# Editing a minibinder against an SRPBCC domain-containing protein

The target was an SRPBCC domain-containing protein from Bacteroidota.

Target sequence: MNTTHNITADSSKNVAFELFTSITINASAESVWKVLTDFEQYPEWNPFIKEIRGISFEPGGQIFAHIDNMKFKPIVQIYKENHIFEWLGKLFIKGLFDGRHRFELVENADGSTTLHHSEKFSGILVGLMKKKLDTEIRDSFEAMNVALKRRVEGQESRV

Starting binder: SKKDIIEEIENVKAQISLLNELLDTRFEMFENGEIDEKEARKAYKILKVQLDIEKEELEELEEELESQ

Folding the sequences together gives this model.
Amino acid sequence: MNTTHNITADSSKNVAFELFTSITINASAESVWKVLTDFEQYPEWNPFIKEIRGISFEPGGQIFAHIDNMKFKPIVQIYKENHIFEWLGKLFIKGLFDGRHRFELVENADGSTTLHHSEKFSGILVGLMKKKLDTEIRDSFEAMNVALKRRVEGQESRV
Amino acid sequence: SKKDIIEEIENVKAQISLLNELLDTRFEMFENGEIDEKEARKAYKILKVQLDIEKEELEELEEELESQ
Repeated sequence: MNTTHNITADSSKNVAFELFTSITINASAESVWKVLTDFEQYPEWNPFIKEIRGISFEPGGQIFAHIDNMKFKPIVQIYKENHIFEWLGKLFIKGLFDGRHRFELVENADGSTTLHHSEKFSGILVGLMKKKLDTEIRDSFEAMNVALKRRVEGQESRV
Repeated sequence: SKKDIIEEIENVKAQISLLNELLDTRFEMFENGEIDEKEARKAYKILKVQLDIEKEELEELEEELESQ
């Protein structure tokens, strides 16, 4: 754990569990972003998120997400080209099991990009799911991270 | 549309399945001493209320599909 998880301390007081993963991709943030936001191609490569659809990705917009075996209609919180895509979703009624899912791209000095792929879980039921979140769901995040890396780097090598 | 209703039915069924899994998890945690009786009863009440909500939603969706 480092100091970055404290950036939103006031809003994070309700966080019951935070899942944090990262991976370095040998490509620019723009190249990573293009694959990450090419939602129509997700079935070709993404082992975790099967589909994302939306008319508007501006903050406040409602989108559709098919994640694992469940479907969500999350509200976009942040959508900044080449940088951050974040949404807030709920599995049941608000307050039982909510997730703030975030993809953050940080371009490194050598031209590679680090993806921070995280989710802040909150709600009354999070304690019952903590083991599943820290094992099965973490593995799914990491599998997606690896698949994204492979796809981006494979497309870069064909240039 | 019929496709949209069918997708909602499948999603509600997945939510019901997860809620039933959490009921089992709550019981296992109580038996293992990870939560006490008070915590287990609170979790049960919350899960049952949510389960009833989802089952009612499933019934409504199934009726809507049949009316198509």

All structures and effects on binding were computed rather than measured, with each outcome reflecting how a structure prediction model judged the interface.

## 1. I35Y and E54K

Together, I35Y and E54K improved predicted binding over the starting design. In the binder's loop, I35 had no stable partner, whereas the larger Y35 reached target L128, plausibly covering more nonpolar surface. Binder position 54 only grazed target F92 before and after. This variant became the template, the running best on which further edits were made.

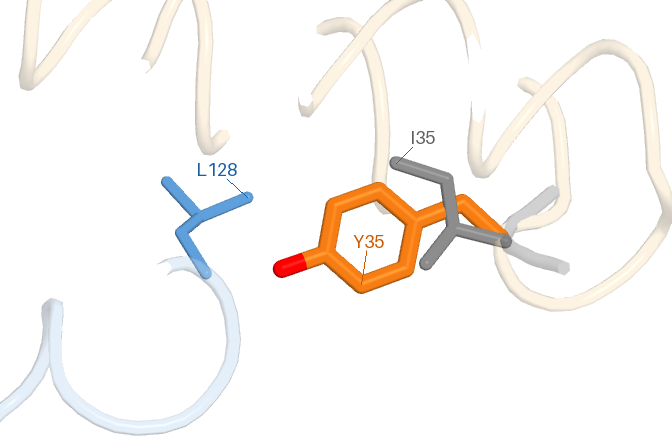
I35Y beside target L128, with the old side chain gray, the new one orange and target residues blue. Dashes in these pictures mark polar contacts in a single prediction; the text goes by what most predictions agree on, which may be fewer bonds.

## 2. I46F and Q50S

The variant with I46F and Q50S ranked lower than the template. On the second helix, F46 rested against target I124, replacing light contacts with L96, I124 and L125. Binder Q50 had leaned on target L96, which the shorter serine only brushed, so lost reach may have contributed.

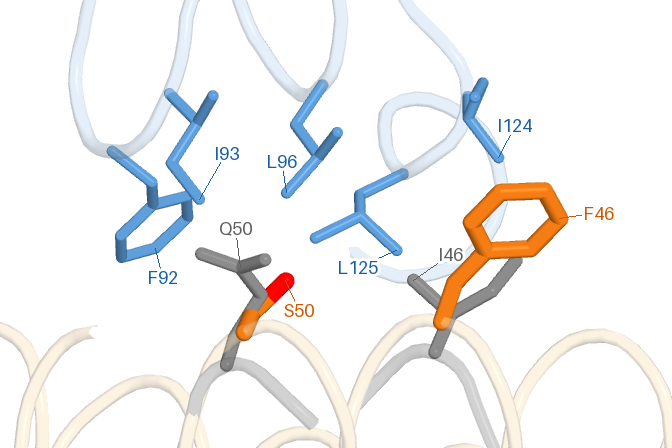
I46F and Q50S with target F92, I93, L96, I124 and L125.

## 3. Q15L and L19D

Computed binding fell sharply with Q15L and L19D. Both original first-helix residues had contacted target F92, and Q15 had hydrogen-bonded to the target's L91 backbone. The variant could not be placed reliably. Leucine's side chain cannot form that bond, and a charged aspartate probably suits the aromatic F92 poorly.

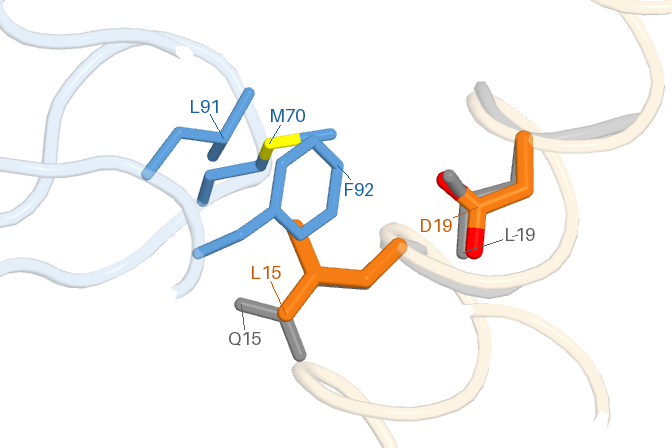
Q15L and L19D laid onto the template's pose, near target M70, L91 and F92.

## 4. E21G and I46F

Pairing E21G with I46F greatly reduced predicted binding. Binder E21 had formed a salt bridge with target K132, whereas glycine made no lasting contact and may have loosened the helix. F46 lay against target L96 and I124, but binder Q15 lost its hydrogen bond.

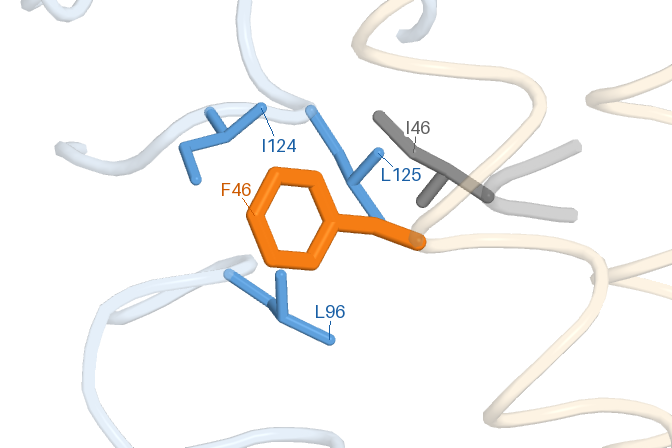
I46F with target L96, I124 and L125.

## 5. N11M, E21N and Y35F

With N11M, E21N and Y35F, computed binding went down. M11 still touched target K71 but lost asparagine's hydrogen bond to its backbone, and N21 gave up the bridge to target K132. F35 kept the contact with target L128. New salt bridges from binder E7, E8 and E10 apparently did not compensate.

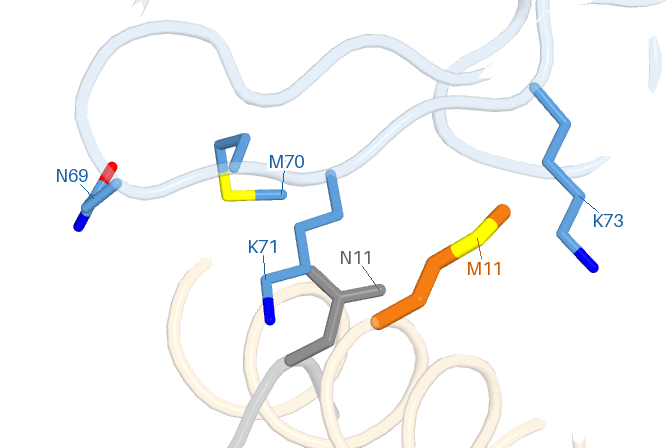
N11M with target N69, M70, K71 and K73.

## 6. N11Y and I46F

N11Y combined with I46F ranked far lower. Y11 hydrogen-bonded to target H66 instead of the K71 backbone, while F46 met target L96 and I124. Every variant containing F46 fared worse, suggesting that the ring fitted poorly, although it was never tested alone.

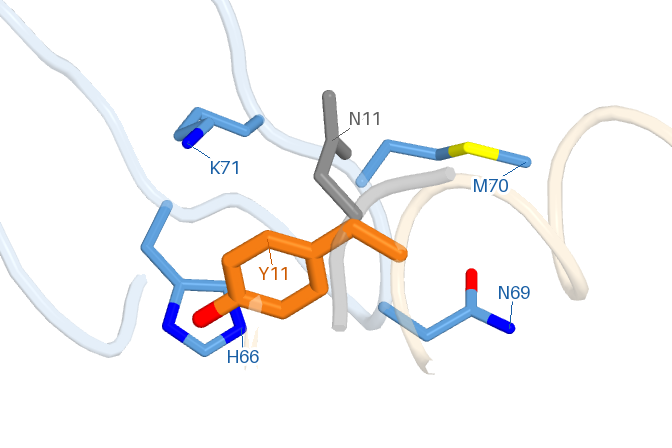
N11Y with target H66, N69, M70 and K71.

## 7. L22Q, R26W and Q50P

Predicted binding dropped steeply after L22Q, R26W and Q50P, and no trustworthy arrangement of the complex emerged. Binder L22 had nestled against target L128 and M129, R26 had skimmed L128, and Q50 had met L96. A polar side chain at that greasy patch or a proline within the second helix could each have been disruptive.

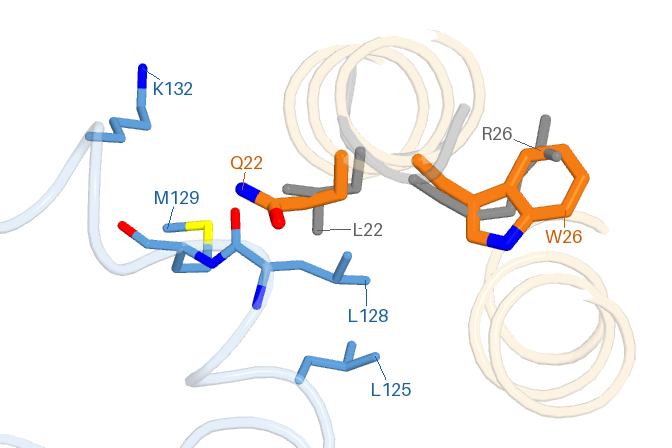
L22Q and R26W laid onto the template's pose, near target L125, L128, M129 and K132.

## 8. E21W and I46V

E21W and I46V left predicted binding essentially unchanged and were not kept. W21 lay against target K132, so surface contact may have substituted for the salt bridge. V46, branched like isoleucine, settled against target L96 and I124.

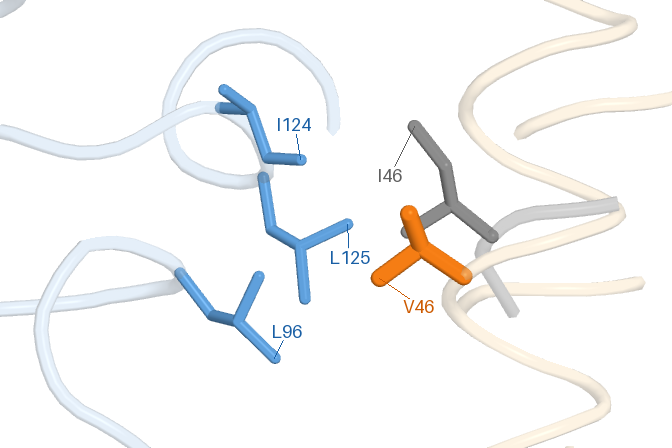
I46V with target L96, I124 and L125.

## 9. E7Q and L22F

The E7Q and L22F variant ranked lower. F22 added target F92, F97 and L125 to leucine's partners, but neutral Q7 lost the salt bridge to target K71. Binder Q15 and L47 also lost contacts, perhaps because the rigid ring shifted the fit.

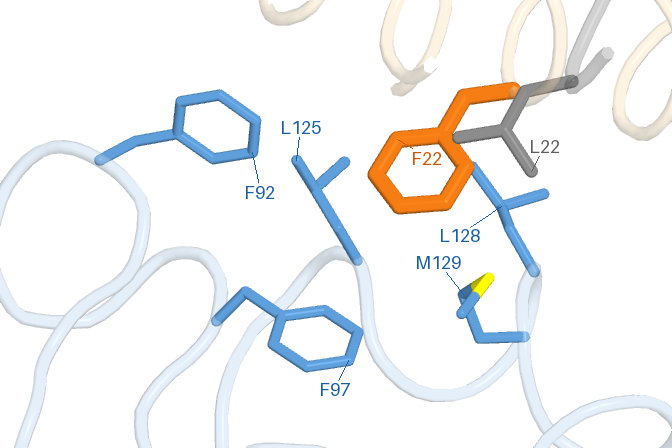
L22F with target F92, F97, L125, L128 and M129.

## 10. L18F and K54P

L18F and K54P sent computed binding far down. Binder L18 had spanned target M70, M129 and K132; phenylalanine kept M129 but exchanged the others for L91 and F92. Nearby, binder A14 and Q15 lost contacts. P54 no longer grazed target F92 and may have distorted the second helix.

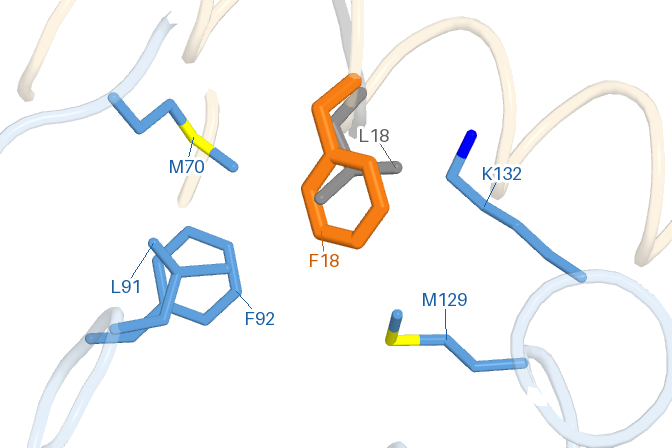
L18F with target M70, L91, F92, M129 and K132.

## 11. K13R and R26N

After K13R and R26N, the design ranked about level with the template, which stayed in place. Binder position 13 had no consistent partner in either form. N26 engaged target L128 more fully than arginine had, while gains at binder I46 came with losses at Q15 and L47.

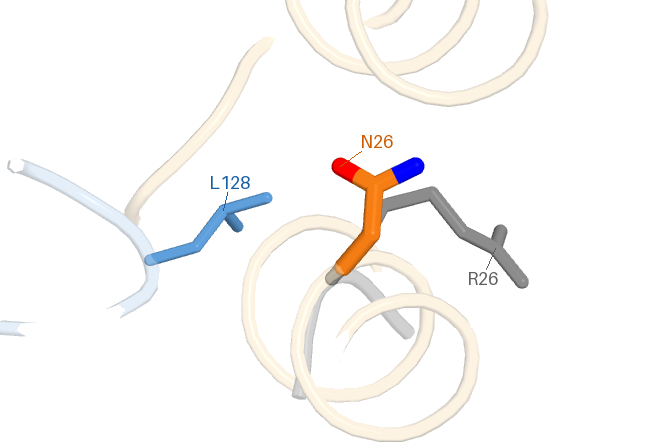
R26N beside target L128.

## 12. L22M, Y35W and Q50L

Predicted binding was about the same with L22M, Y35W and Q50L, so the template stood. M22 added contacts with target F97 and L125, W35 stayed on target L128, and L50 reached target F92 as well as L96. Losing binder Q15's hydrogen bond and L47's contact with target L128 may have offset these additions.

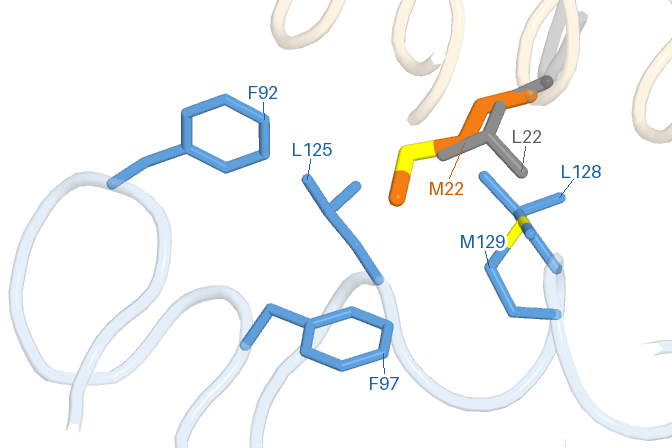
L22M with target F92, F97, L125, L128 and M129.

## 13. Q15R and E21R

Introducing Q15R and E21R reduced predicted binding. R15 hydrogen-bonded to the target backbone at both K71 and L91. However, R21 put a positive charge beside target K132, and turning attraction into repulsion probably outweighed that gain.

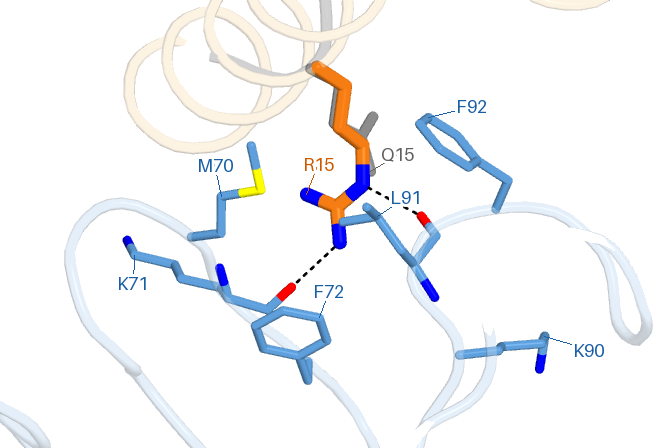
Q15R with target M70, K71, F72, K90, L91 and F92.

## 14. N11S and L22M

Computed binding went up with N11S and L22M, and both entered the template. The small S11 preserved the hydrogen bond to the target's K71 backbone and also touched M70. Flexible M22 retained target L128 and M129 while reaching F97 and L125. Binder Q15 lost its hydrogen bond, which was evidently dispensable here. Because L22M had also appeared in a variant that ranked level, the accompanying edits seemed to matter.

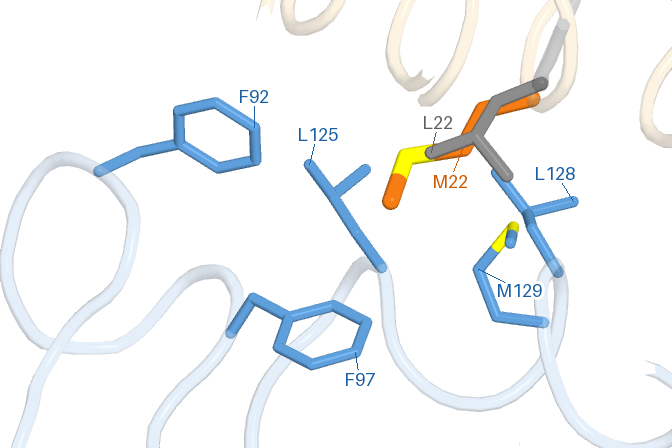
L22M among target F92, F97, L125, L128 and M129.

## 15. E8D, M29K and A43I

The variant carrying E8D, M29K and A43I ranked higher and became the template. D8 maintained the salt bridge to target K71. K29 rested on target L128, which methionine had only brushed, perhaps using the nonpolar stem of lysine. I43 just reached target I124 and L128, where alanine had no regular contact. No single edit could be credited.

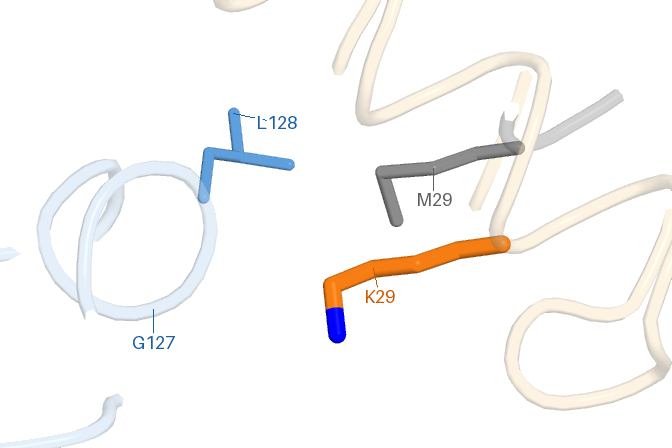
M29K beside target G127 and L128.

## 16. L19Y, E21P and K54L

Predicted binding was much reduced by L19Y, E21P and K54L. Y19 remained against target F92, but L54 lost lysine's contact with that ring. P21 removed the bridge to target K132 and, lacking a backbone amide hydrogen, probably strained the first helix.

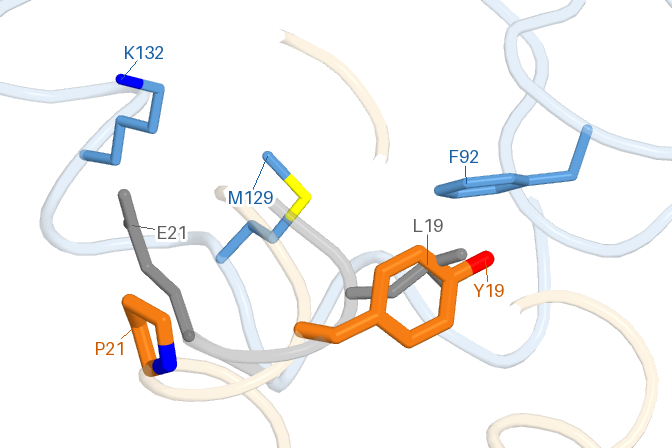
L19Y and E21P with target F92, M129 and K132.

## 17. N32D and D36S

N32D and D36S made no appreciable difference to computed binding and were not adopted. Neither binder position had a steady partner on the target before or after, which likely explains the result.

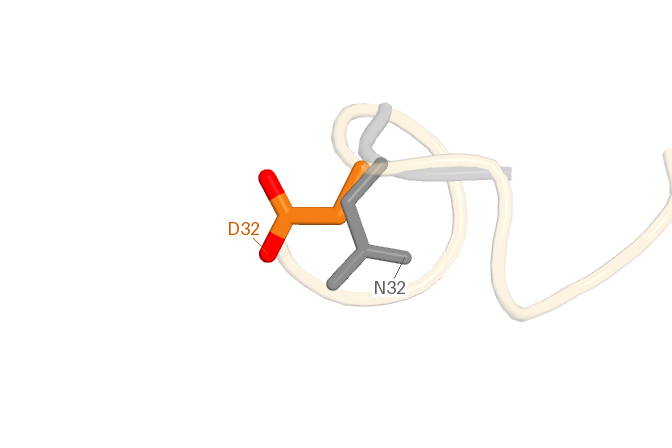
N32D, with no target residue close enough to be drawn.

## 18. E7A, E10R and I46M

With E7A, E10R and I46M, the design ranked lower. A7 lost the salt bridge to target K71, while binder position 10 still only skimmed target N69. M46 retained target I124 but gave up L96 and L125. Either loss could have contributed.

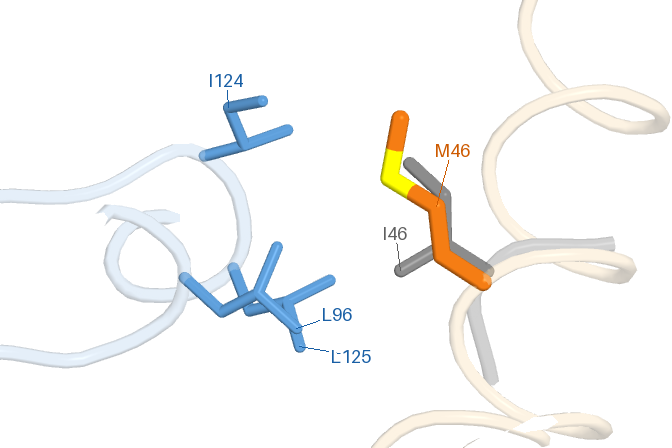
I46M with target L96, I124 and L125.

## The best design

Variant 15 was the best overall and ranked far higher than the start. It carried E8D, N11S, L22M, M29K, I35Y, A43I and E54K.

Final binder: SKKDIIEDIESVKAQISLLNEMLDTRFEKFENGEYDEKEARKIYKILKVQLDIKKEELEELEEELESQ

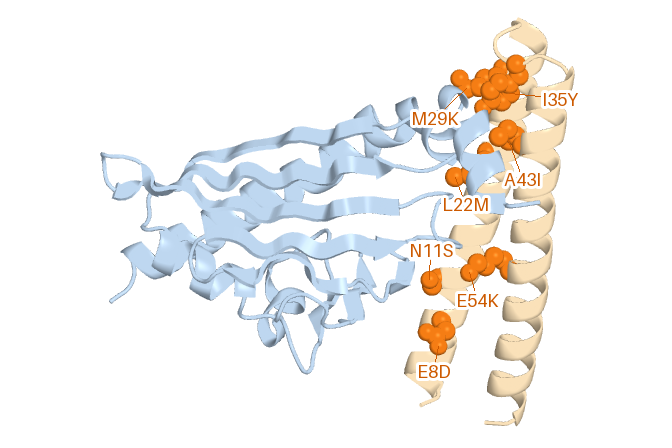
The final complex, with the target pale blue, the binder pale orange and side chains that differ from the start as orange spheres.

## What this target wants from a binder

The predictions favored broad coverage of the target's nonpolar surface. Binder L18 and M22 covered target M70, F97, L125, L128 and M129 between them, binder L19 met F92, and binder I46 met L96, I124 and L125. Leucine at 18 and 19, flexible methionine at 22, a branched aliphatic residue at 46 and an aromatic at 35 reaching target L128 appeared suitable.

Around that surface, the predictions favored acidic binder residues at 7 and 8 for target K71, a small hydrogen-bonding residue at 11 for its backbone, and a partner for target K132 at 21, where glutamate served and tryptophan was tolerated.

Lower-ranked variants argued against proline or glycine in the contacting helices, bulky rings at 11, 18, 22 or 46, aspartate at 19, glutamine at 22 and positive charge at 21. Since edits always came in combination, each of these preferences remains an inference.